Mutating a nanobody against ribosomal protein eS24

Target, small ribosomal subunit protein eS24 from a Thermoprotei archaeon: MSSPKWTFEITKERENKLIGRKELLVLIKHVGMGTPARYEVRERIAKAFNIPIDLVYVRSLRTEYGKGESIAEVHIYNDPKRALAFEPEHIRIRNLPPEERKKVLEAKRRG

Starting nanobody: DVQLVESGGGLVQPGGSLRLSCAASESISGVLIMAWYRQGPGEQRELVAVILSSGTTNYADSVKGRFTISRDNAKNMVYLLMSNLRPEDTAVYYCNRGGLSPWGQGTQVTVSS

Here is the predicted structure of the unmutated complex.
């Protein structure tokens, strides 16, 4: 079986006890391909920790040119209600699959 | 700088039980994820069980229904109760805060008749 298209490594982590949130810096290696989408990183992280995806949010994703590497800031919550309370709405929307994100943005324009 | 030390491994017959312990050097009450991993001979390390600070647990399919993860924040301990053990559960077991280096020495579990 060949390796996944891209790999990742958690390089730093912090426990934010006040919020109930784990904060990660994730190094993503995607040599020979484009930067993975936020929702793809979200899914891989949730699977790696074996936790529900609604606890995981990619806050930022930045590519380091020339290396085929990107750095992601990832938040993991201990409860979905805390995620809704503390993760800004625009971040939560960016973490949705493209079709779901489109639907949410259309609904917001009409309302 | 939380240090985690695994213990409780040993040799057990198929169908037997063991309880693994993970002692933390500092409070784990604010640690969001505690987990057990295992690595069999010639295999990659795999996640076995996870427990969140909320109390939520999840398990690898291969151990669901047989293993129970728990945490005792007052004693700074995490446990893995393993029941109905099988030869394929033979591995070095590691306690970790979610796949972060460095890893401890682990504790060997061997299931053999």
């Amino acid at each position: 079986m060949s390796s996944p298209k891209w790999t990742f490594e958690i390089t730093k982590e912090r426990e934010n006890k006040l919020i109930g949130r784990k904060e990660l810096l994730v190094l993503i290696k995607h040599v020979g391909m484009g930067t993975p989408a936020r929702y793809e990183v979200r899914e891989r992280i949730a699977k790696a920790f074996n936790i529900p995806i609604d606890l995981v949010y990619v806050r930022s994703l930045r590519t380091e040119y020339g290396k085929g590497e990107s750095i992601a800031e990832v938040h993991i919550y201990n409860d979905p209600k805390r995620a809704l309370a503390f993760e800004p709405e625009h971040i939560r929307i960016r973490n949705l699959p493209p079709e779901e994100r489109k639907k949410v943005l259309e609904a917001k324009r009409r309302g | 700088d939380v240090q985690l030390v695994e213990s409780g491994g040993g040799l057990v017959q198929p169908g037997g039980s063991l309880r693994l312990s993970c002692a933390a050097s500092e409070s784990i009450s604010g640690v969001l994820i505690m987990a057990w991993y295992r690595q069999g001979p010639g295999e990659q390390r795999e996640l076995v069980a996870v427990i969140l600070s909320s109390g939520t647990t999840n398990y690898a399919d291969s151990v669901k229904g047989r293993f129970t993860i728990s945490r005792d924040n007052a004693k700074n301990m995490v446990y893995l109760l393993m029941s109905n053990l099988r030869p394929e559960d033979t591995a070095v077991y590691y306690c970790n805060r979610g796949g972060l280096s460095p890893w401890g020495q682990g504790t060997q579990v061997t299931v053999s008749s």

The site spans the target's strand residues I10, E13, E15, R21, K22, L24 and I76, helical A48 and F49, and loop residues including K17, N50, I51 and N78. It mixes hydrophobic patches with charged and polar groups. Numbering runs sequentially along each chain, with no antibody scheme, and "position" always refers to the nanobody. Each variant is made from and compared with the parent, the best design up to that point. All structures and binding effects here are computed estimates that only experiments could confirm.

1. In CDR2, L52 lightly brushes target I51, L55 and N78. Is L to F at position 52 predicted to help or hurt? It hurts badly, and the parent stays. The variant cannot be placed reliably on the target. The spot may suit leucine's branched shape and leave no room for a rigid ring.

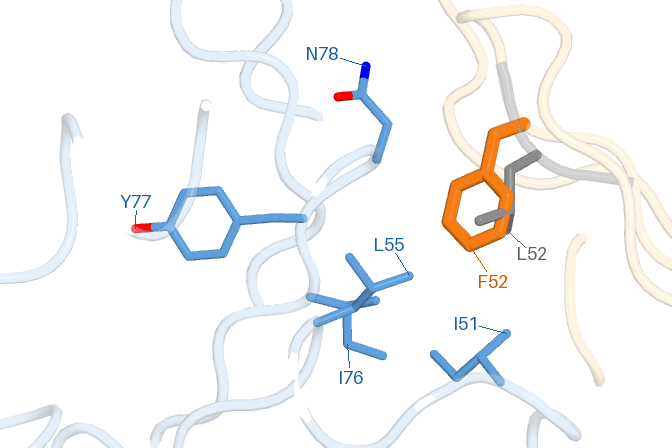
L to F at position 52 near target I51, L55 and N78, with the old side chain gray, the new one orange and target residues blue. Here and below, any dashes link polar atoms that lie close in one sampled model; the text goes by what most predictions agree on, which may be fewer bonds.

2. In CDR1, the binder's G30 grazes target E15 and K17, while its L32 makes a backbone hydrogen bond to E15 and rests against R21, K22, I76, Y77 and N78. Its S53, in CDR2, hydrogen-bonds to N78. Is predicted binding lower or higher after G to S at position 30, L to N at 32 and S to A at 53? Much lower, so the parent stands. No dependable binding mode emerges. Asparagine puts a polar group in a largely hydrophobic seat and alanine lacks serine's hydroxyl, but the blame cannot be divided.

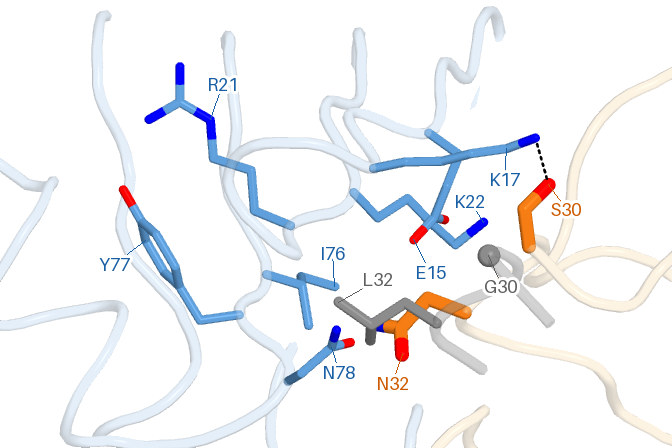
L to N at position 32 and G to S at 30, with target E15, K17, R21, K22 and I76 to N78.

3. The binder's L32 lies along target R21, K22 and I76 to N78, while G99 and S101 in CDR3 make no lasting contact. Do L to I at position 32, G to Q at 99 and S to K at 101 strengthen or weaken the modelled complex? They strengthen it, and this variant becomes the parent. I32 keeps the backbone bond to target E15 and trades I76 and Y77 for G20. Q99 hydrogen-bonds to the backbone of target A48, while K101 finds no steady partner. The new bond may contribute, though no mutation is isolated.

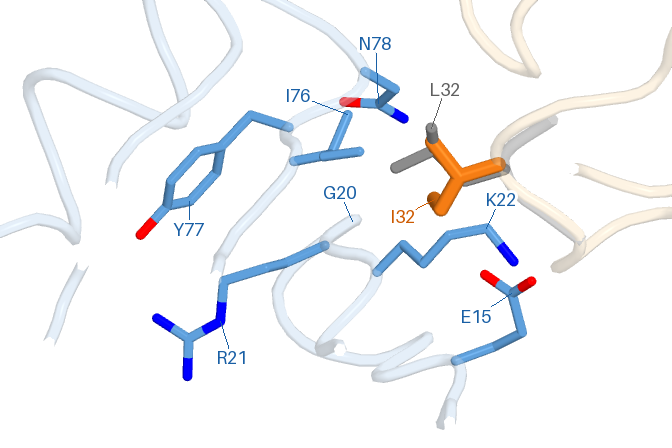
L to I at position 32, with target E15, G20 to K22 and I76 to N78.

4. In CDR1, V31 only skims target E15. Is V to I at position 31 expected to help or hurt? Neither, and the parent is kept. Isoleucine touches E15 just as lightly, so its extra carbon probably finds little to bury.

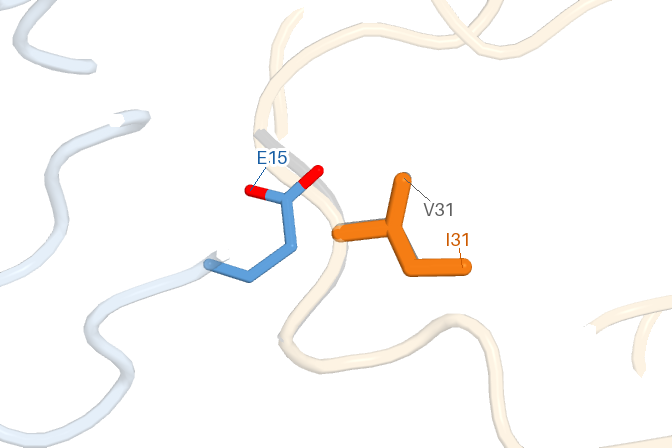
V to I at position 31 beside target E15.

5. The binder's V31 sits at the edge of target E15. In CDR2, S54 leans on target N78 and hydrogen-bonds to its backbone, while N58 bonds to both the backbone and side chain of target N50. Is computed binding lower or higher after V to R at position 31, S to D at 54 and N to T at 58? Far lower; the parent remains. The complex has no trustworthy arrangement. Threonine may be too short to replace asparagine's bonds, and aspartate's side chain cannot donate a hydrogen bond, though arginine could also be responsible.

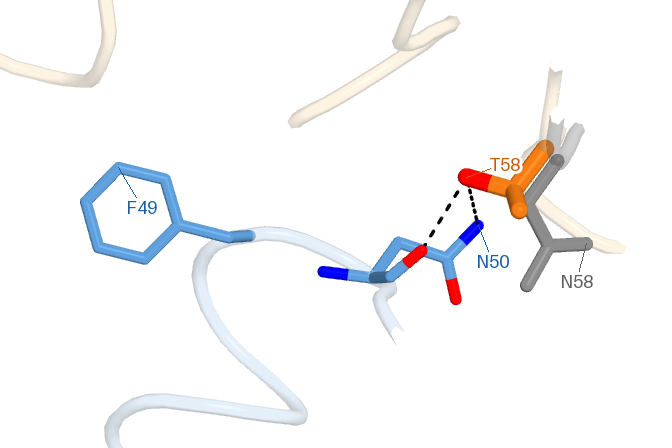
N to T at position 58, with target F49 and N50.

6. The parent's V31 has only its slight contact with target E15. Does V to T at position 31 strengthen or weaken the predicted complex? It does neither, so valine stays. Threonine grazes E15 in the same way. This position seems too peripheral to distinguish among small branched side chains, polar or not.

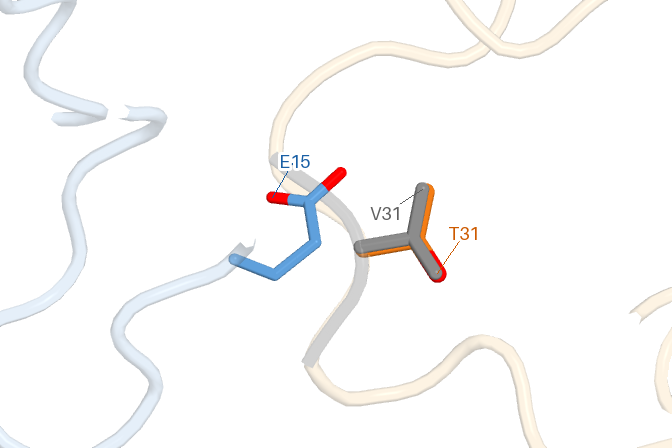
V to T at position 31 beside target E15.

7. In CDR3, L100 lies against target I10 and E13. Is L to G at position 100 predicted to help or hurt? It helps, giving a new parent. Glycine makes no steady contact, and neighbouring Q99 gives up its bond to target A48 to settle against E13. Contacts alone do not explain the gain. Perhaps glycine lets the loop relax, which would be worth more than leucine's packing.

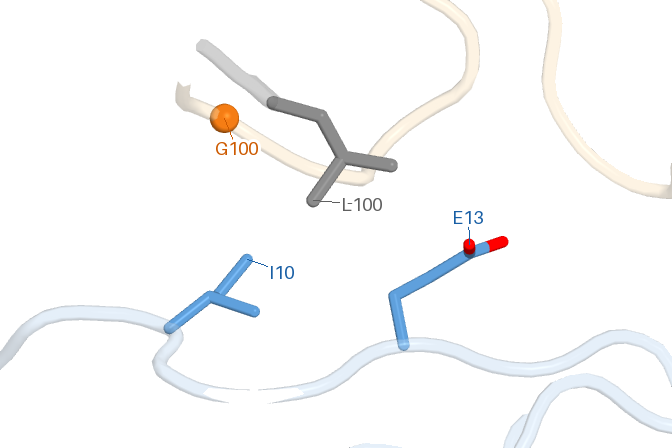
L to G at position 100, with target I10 and E13.

8. The binder's G98, in CDR3, sits just within reach of target I10, E13, K22, L24 and F49. Is modelled binding lower or higher after G to M at position 98? Much lower, and the mutation is dropped. Methionine does nestle among target I10, K22, L24, F49 and I76. However, binder R97 loses its backbone hydrogen bond to K22, and V31 and Q99 lose their packing with E15 and E13. A side chain here probably displaces the loop, even when its chemistry matches the hydrophobic surroundings.

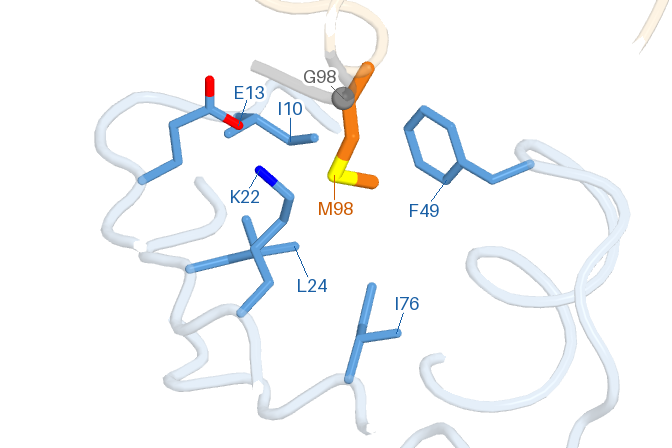
G to M at position 98, with target I10, E13, K22, L24, F49 and I76.

9. In CDR2, V50 touches target N50 and I51, and Y59 bonds through its backbone to N50. In CDR3, Q99 rests on target E13. Do V to M at position 50, Y to V at 59 and Q to I at 99 strengthen or weaken the computed complex? They weaken it greatly, and none is kept. M50 and V59 preserve the old contacts, while I99 turns to target I10, K22, L24 and F49. Binder L52 gains packing with N78, but V31 loses it with E15 and I33 with F49. Filling this hydrophobic patch from CDR3 may again unseat CDR1, although the other mutations could share the cost.

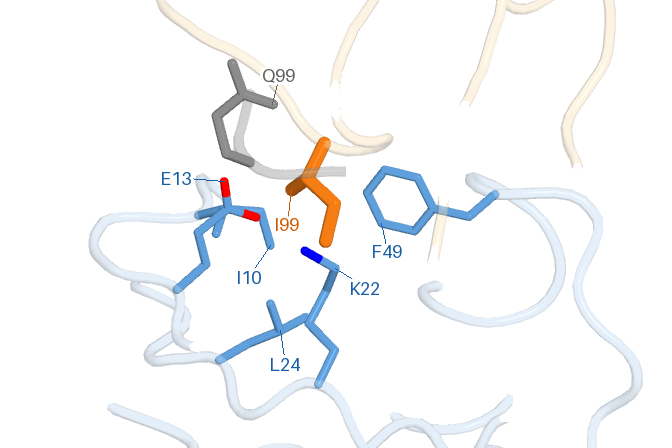
Q to I at position 99, with target I10, E13, K22, L24 and F49.

10. The binder's G30 grazes target E15 and K17, its L52 meets I51, and its G98 hovers by I10, E13, K22, L24 and F49. Are G to V at position 30, L to E at 52 and G to R at 98 expected to help or hurt? They hurt severely, leaving the parent in place. No convincing complex forms in the model. Both new charges land beside hydrophobic target residues, and arginine may also crowd CDR3, but their effects are not separated.

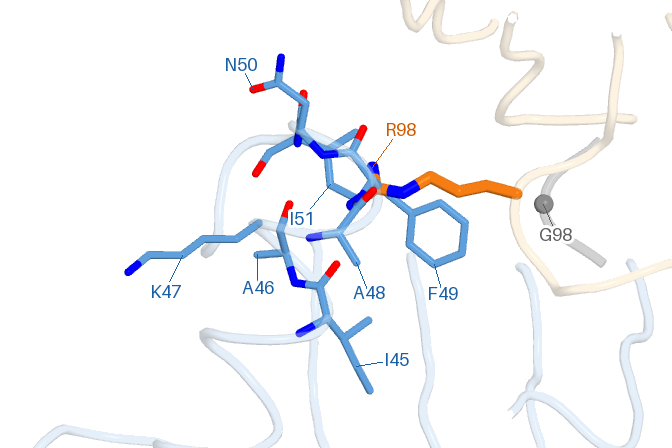
G to R at position 98, overlaid on the parent's pose, with target I45 through I51.

11. The binder's G30 is only just in touch with target E15 and K17, as S54 now is with N78, while Y59 holds N50 through its backbone. Is predicted binding lower or higher after G to Y at position 30, S to N at 54 and Y to V at 59? Higher, and this becomes the parent. Y30 lies against E15 and K17, plausibly covering their aliphatic stems with its ring. N54 presses on N78 and bonds to its backbone, and V59 keeps a bond that needs no particular side chain. Binder I32 also gains packing with target I76, and L52 with N78. The credit belongs to the set.

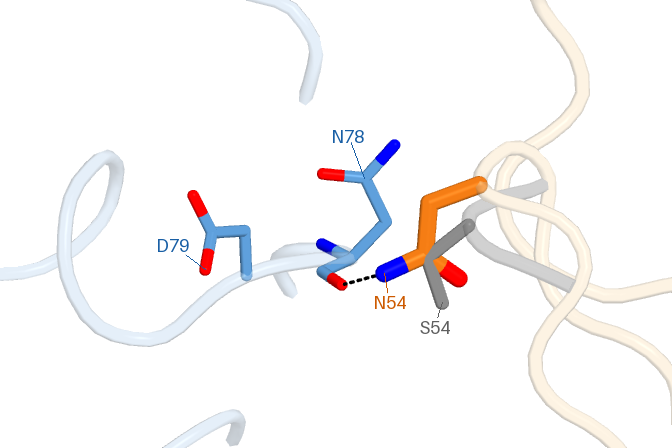
S to N at position 54, with target N78 and D79.

12. In CDR1, Y30 covers target E15 and K17, and I33 sits against K22, F49 and I76. In CDR2, N54 bonds to the backbone of target N78. Do Y to G at position 30, I to A at 33 and N to D at 54 strengthen or weaken the modelled complex? They weaken it sharply, so the parent holds. The binder's placement becomes uncertain. Earlier parents manage with G30, which casts suspicion on the hollow alanine would leave and on aspartate's charge near target D79.

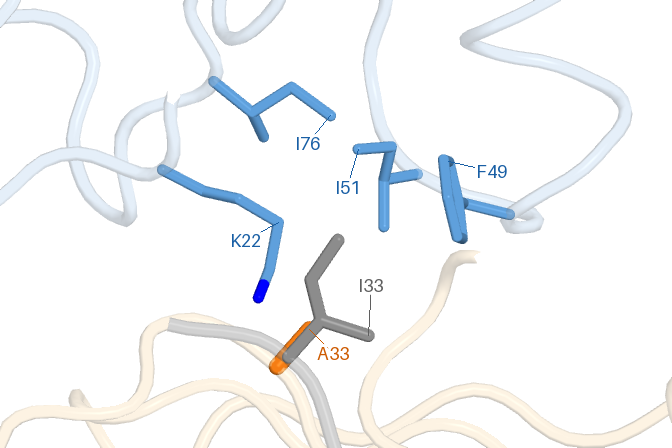
I to A at position 33, overlaid on the parent's pose, with target K22, F49, I51 and I76.

13. The binder's I32 contacts target E15, G20 to K22, I76 and N78, its Q99 meets E13, and its G100 skims I10. Are I to L at position 32, Q to G at 99 and G to L at 100 predicted to help or hurt? They hurt, and the parent is retained. L32 exchanges G20 for Y77, G99 loses E13, and binder V50 loses I51. L100 spreads over target I10, T11, K12 and E13. The drop fits the preference for glycine at 100 in variant 7, though the other reversions may matter too.

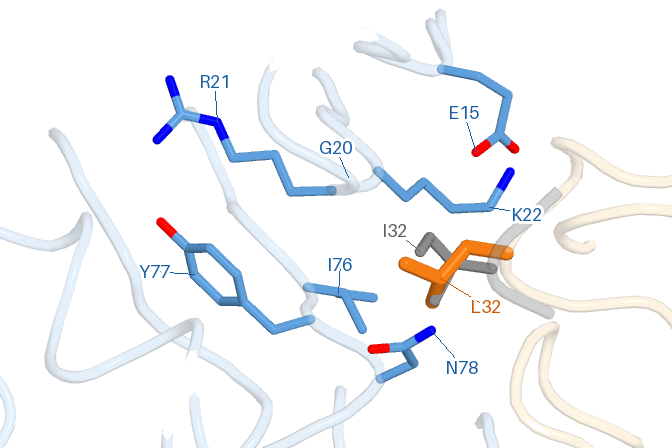
I to L at position 32, with target E15, G20 to K22 and I76 to N78.

14. The binder's I33 lies against target K22, F49 and I76, and its L52 against N78. In CDR3, R97 forms a salt bridge with target E13 and a backbone bond to K22. Is computed binding lower or higher after I to V at position 33, L to M at 52 and R to H at 97? Far lower, so nothing carries forward. The model finds no reliable fit. Histidine, shorter and mostly neutral, probably cannot maintain the salt bridge, and the other mutations may loosen the packing.

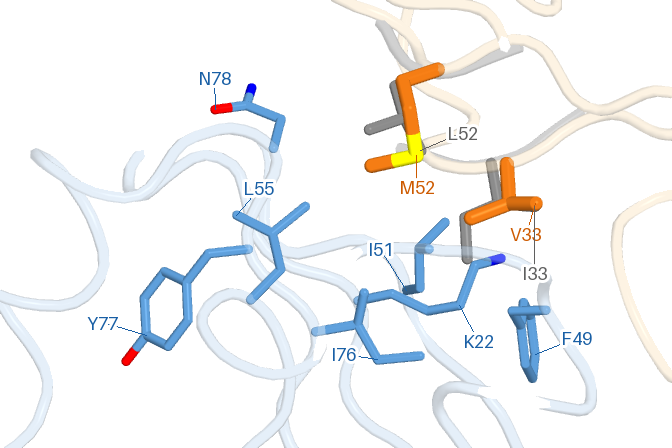
I to V at position 33 and L to M at 52, with target K22, F49, I51, L55 and I76 to N78.

15. The binder's Y30 rests on target E15 and K17, its N54 bonds to the N78 backbone, and its G98 borders the patch around L24 and F49. Do Y to H at position 30, N to Q at 54 and G to N at 98 strengthen or weaken the predicted complex? They weaken it markedly, and the parent stays. H30 keeps tyrosine's partners, Q54 touches N78 without the hydrogen bond, and N98 meets E13. Binder I32 slips off I76, and L52 off N78. Glutamine may overshoot the bond, and CDR3 may tolerate no side chain at 98.

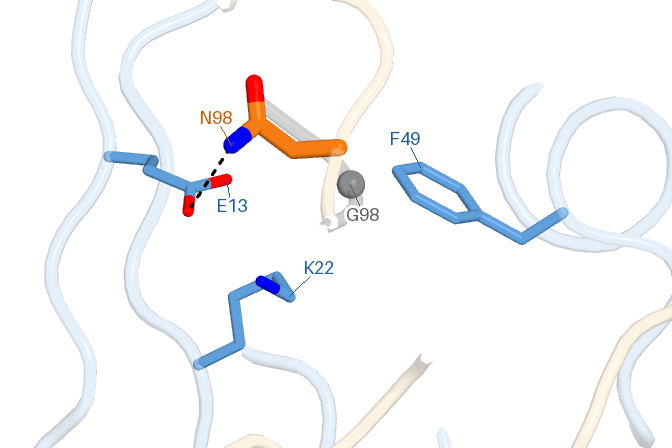
G to N at position 98, with target E13, K22 and F49.

16. The binder's I32 bonds through its backbone to target E15 and sits against G20, R21, K22, I76 and N78. Is I to V at position 32 expected to help or hurt? Neither, so isoleucine remains. Valine keeps the bond and most of the packing, trading G20 for Y77. Either branched hydrophobic side chain appears sufficient.

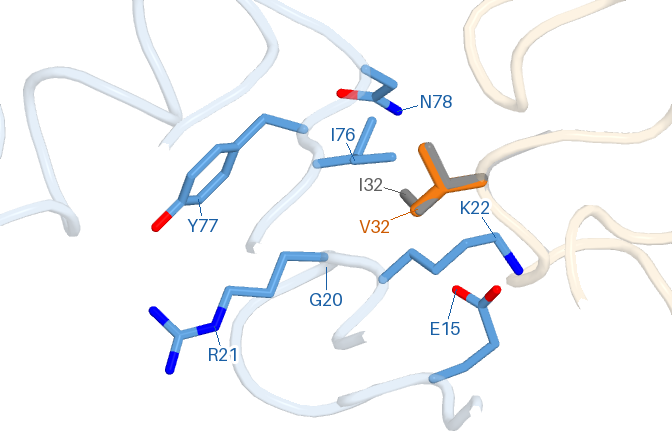
I to V at position 32, with target E15, G20 to K22 and I76 to N78.

17. The binder's Y30 lies on target E15 and K17, while L52 and N54 both contact N78, the latter with a hydrogen bond. Is modelled binding lower or higher after Y to R at position 30, L to N at 52 and N to Y at 54? Much lower, and the parent is unchanged. The variant has no well-defined position on the target. Losing leucine's shape and forcing a ring against N78 are plausible causes, and arginine might be repelled by K17.

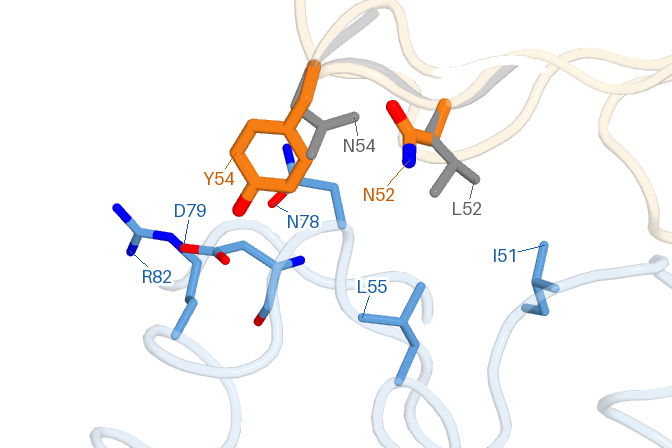
N to Y at position 54 and L to N at 52, overlaid on the parent's pose, with target I51, L55, N78, D79 and R82.

The best design is variant 11, which is predicted to bind far better than the start and has a confidently modelled interface. It carries the new residues Y30, I32, N54, V59, Q99, G100 and K101, and in this model K101 forms a salt bridge with target E9.

Final nanobody: DVQLVESGGGLVQPGGSLRLSCAASESISYVIIMAWYRQGPGEQRELVAVILSNGTTNVADSVKGRFTISRDNAKNMVYLLMSNLRPEDTAVYYCNRGQGKPWGQGTQVTVSS

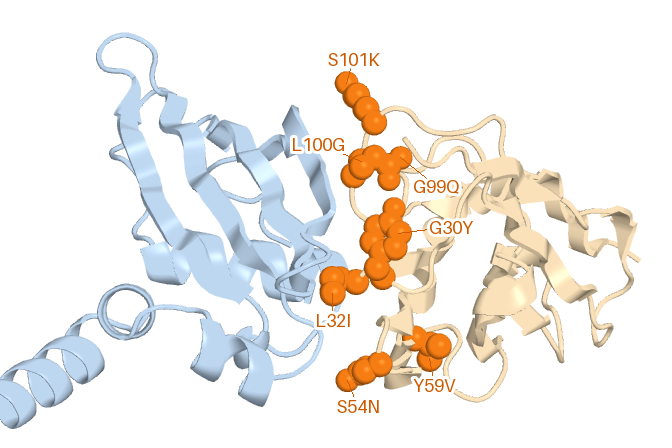
The final complex, with the target pale blue, the binder pale orange and side chains that differ from the start as orange spheres.

Against this target, the predictions favor a branched hydrophobic CDR1 core: isoleucine or valine at position 32, along target R21 and K22, and isoleucine at 33, against F49 and I76. Tyrosine at 30 suits target E15 and K17, while 31 accepts valine, isoleucine or threonine. Framework L47 and CDR2 V50 cover target F49 to I51. The favored CDR2 also keeps leucine at 52 and uses short polar side chains, S53 and N54 for target N78 and N58 for target N50. In CDR3, the models favor R97 paired with target E13, glutamine at 99 and glycine at both 98 and 100.

The predictions argue most directly against phenylalanine at 52, methionine at 98 and leucine at 100. Every replacement at 52 or 98 fares poorly, as do variants with aspartate at 54 or a smaller residue at 33. Most of that evidence, like the support for Y30, N54 and Q99, comes from combined mutations and is less certain. Added hydrophobic contact from CDR3 is best avoided when it displaces contacts the binder already makes.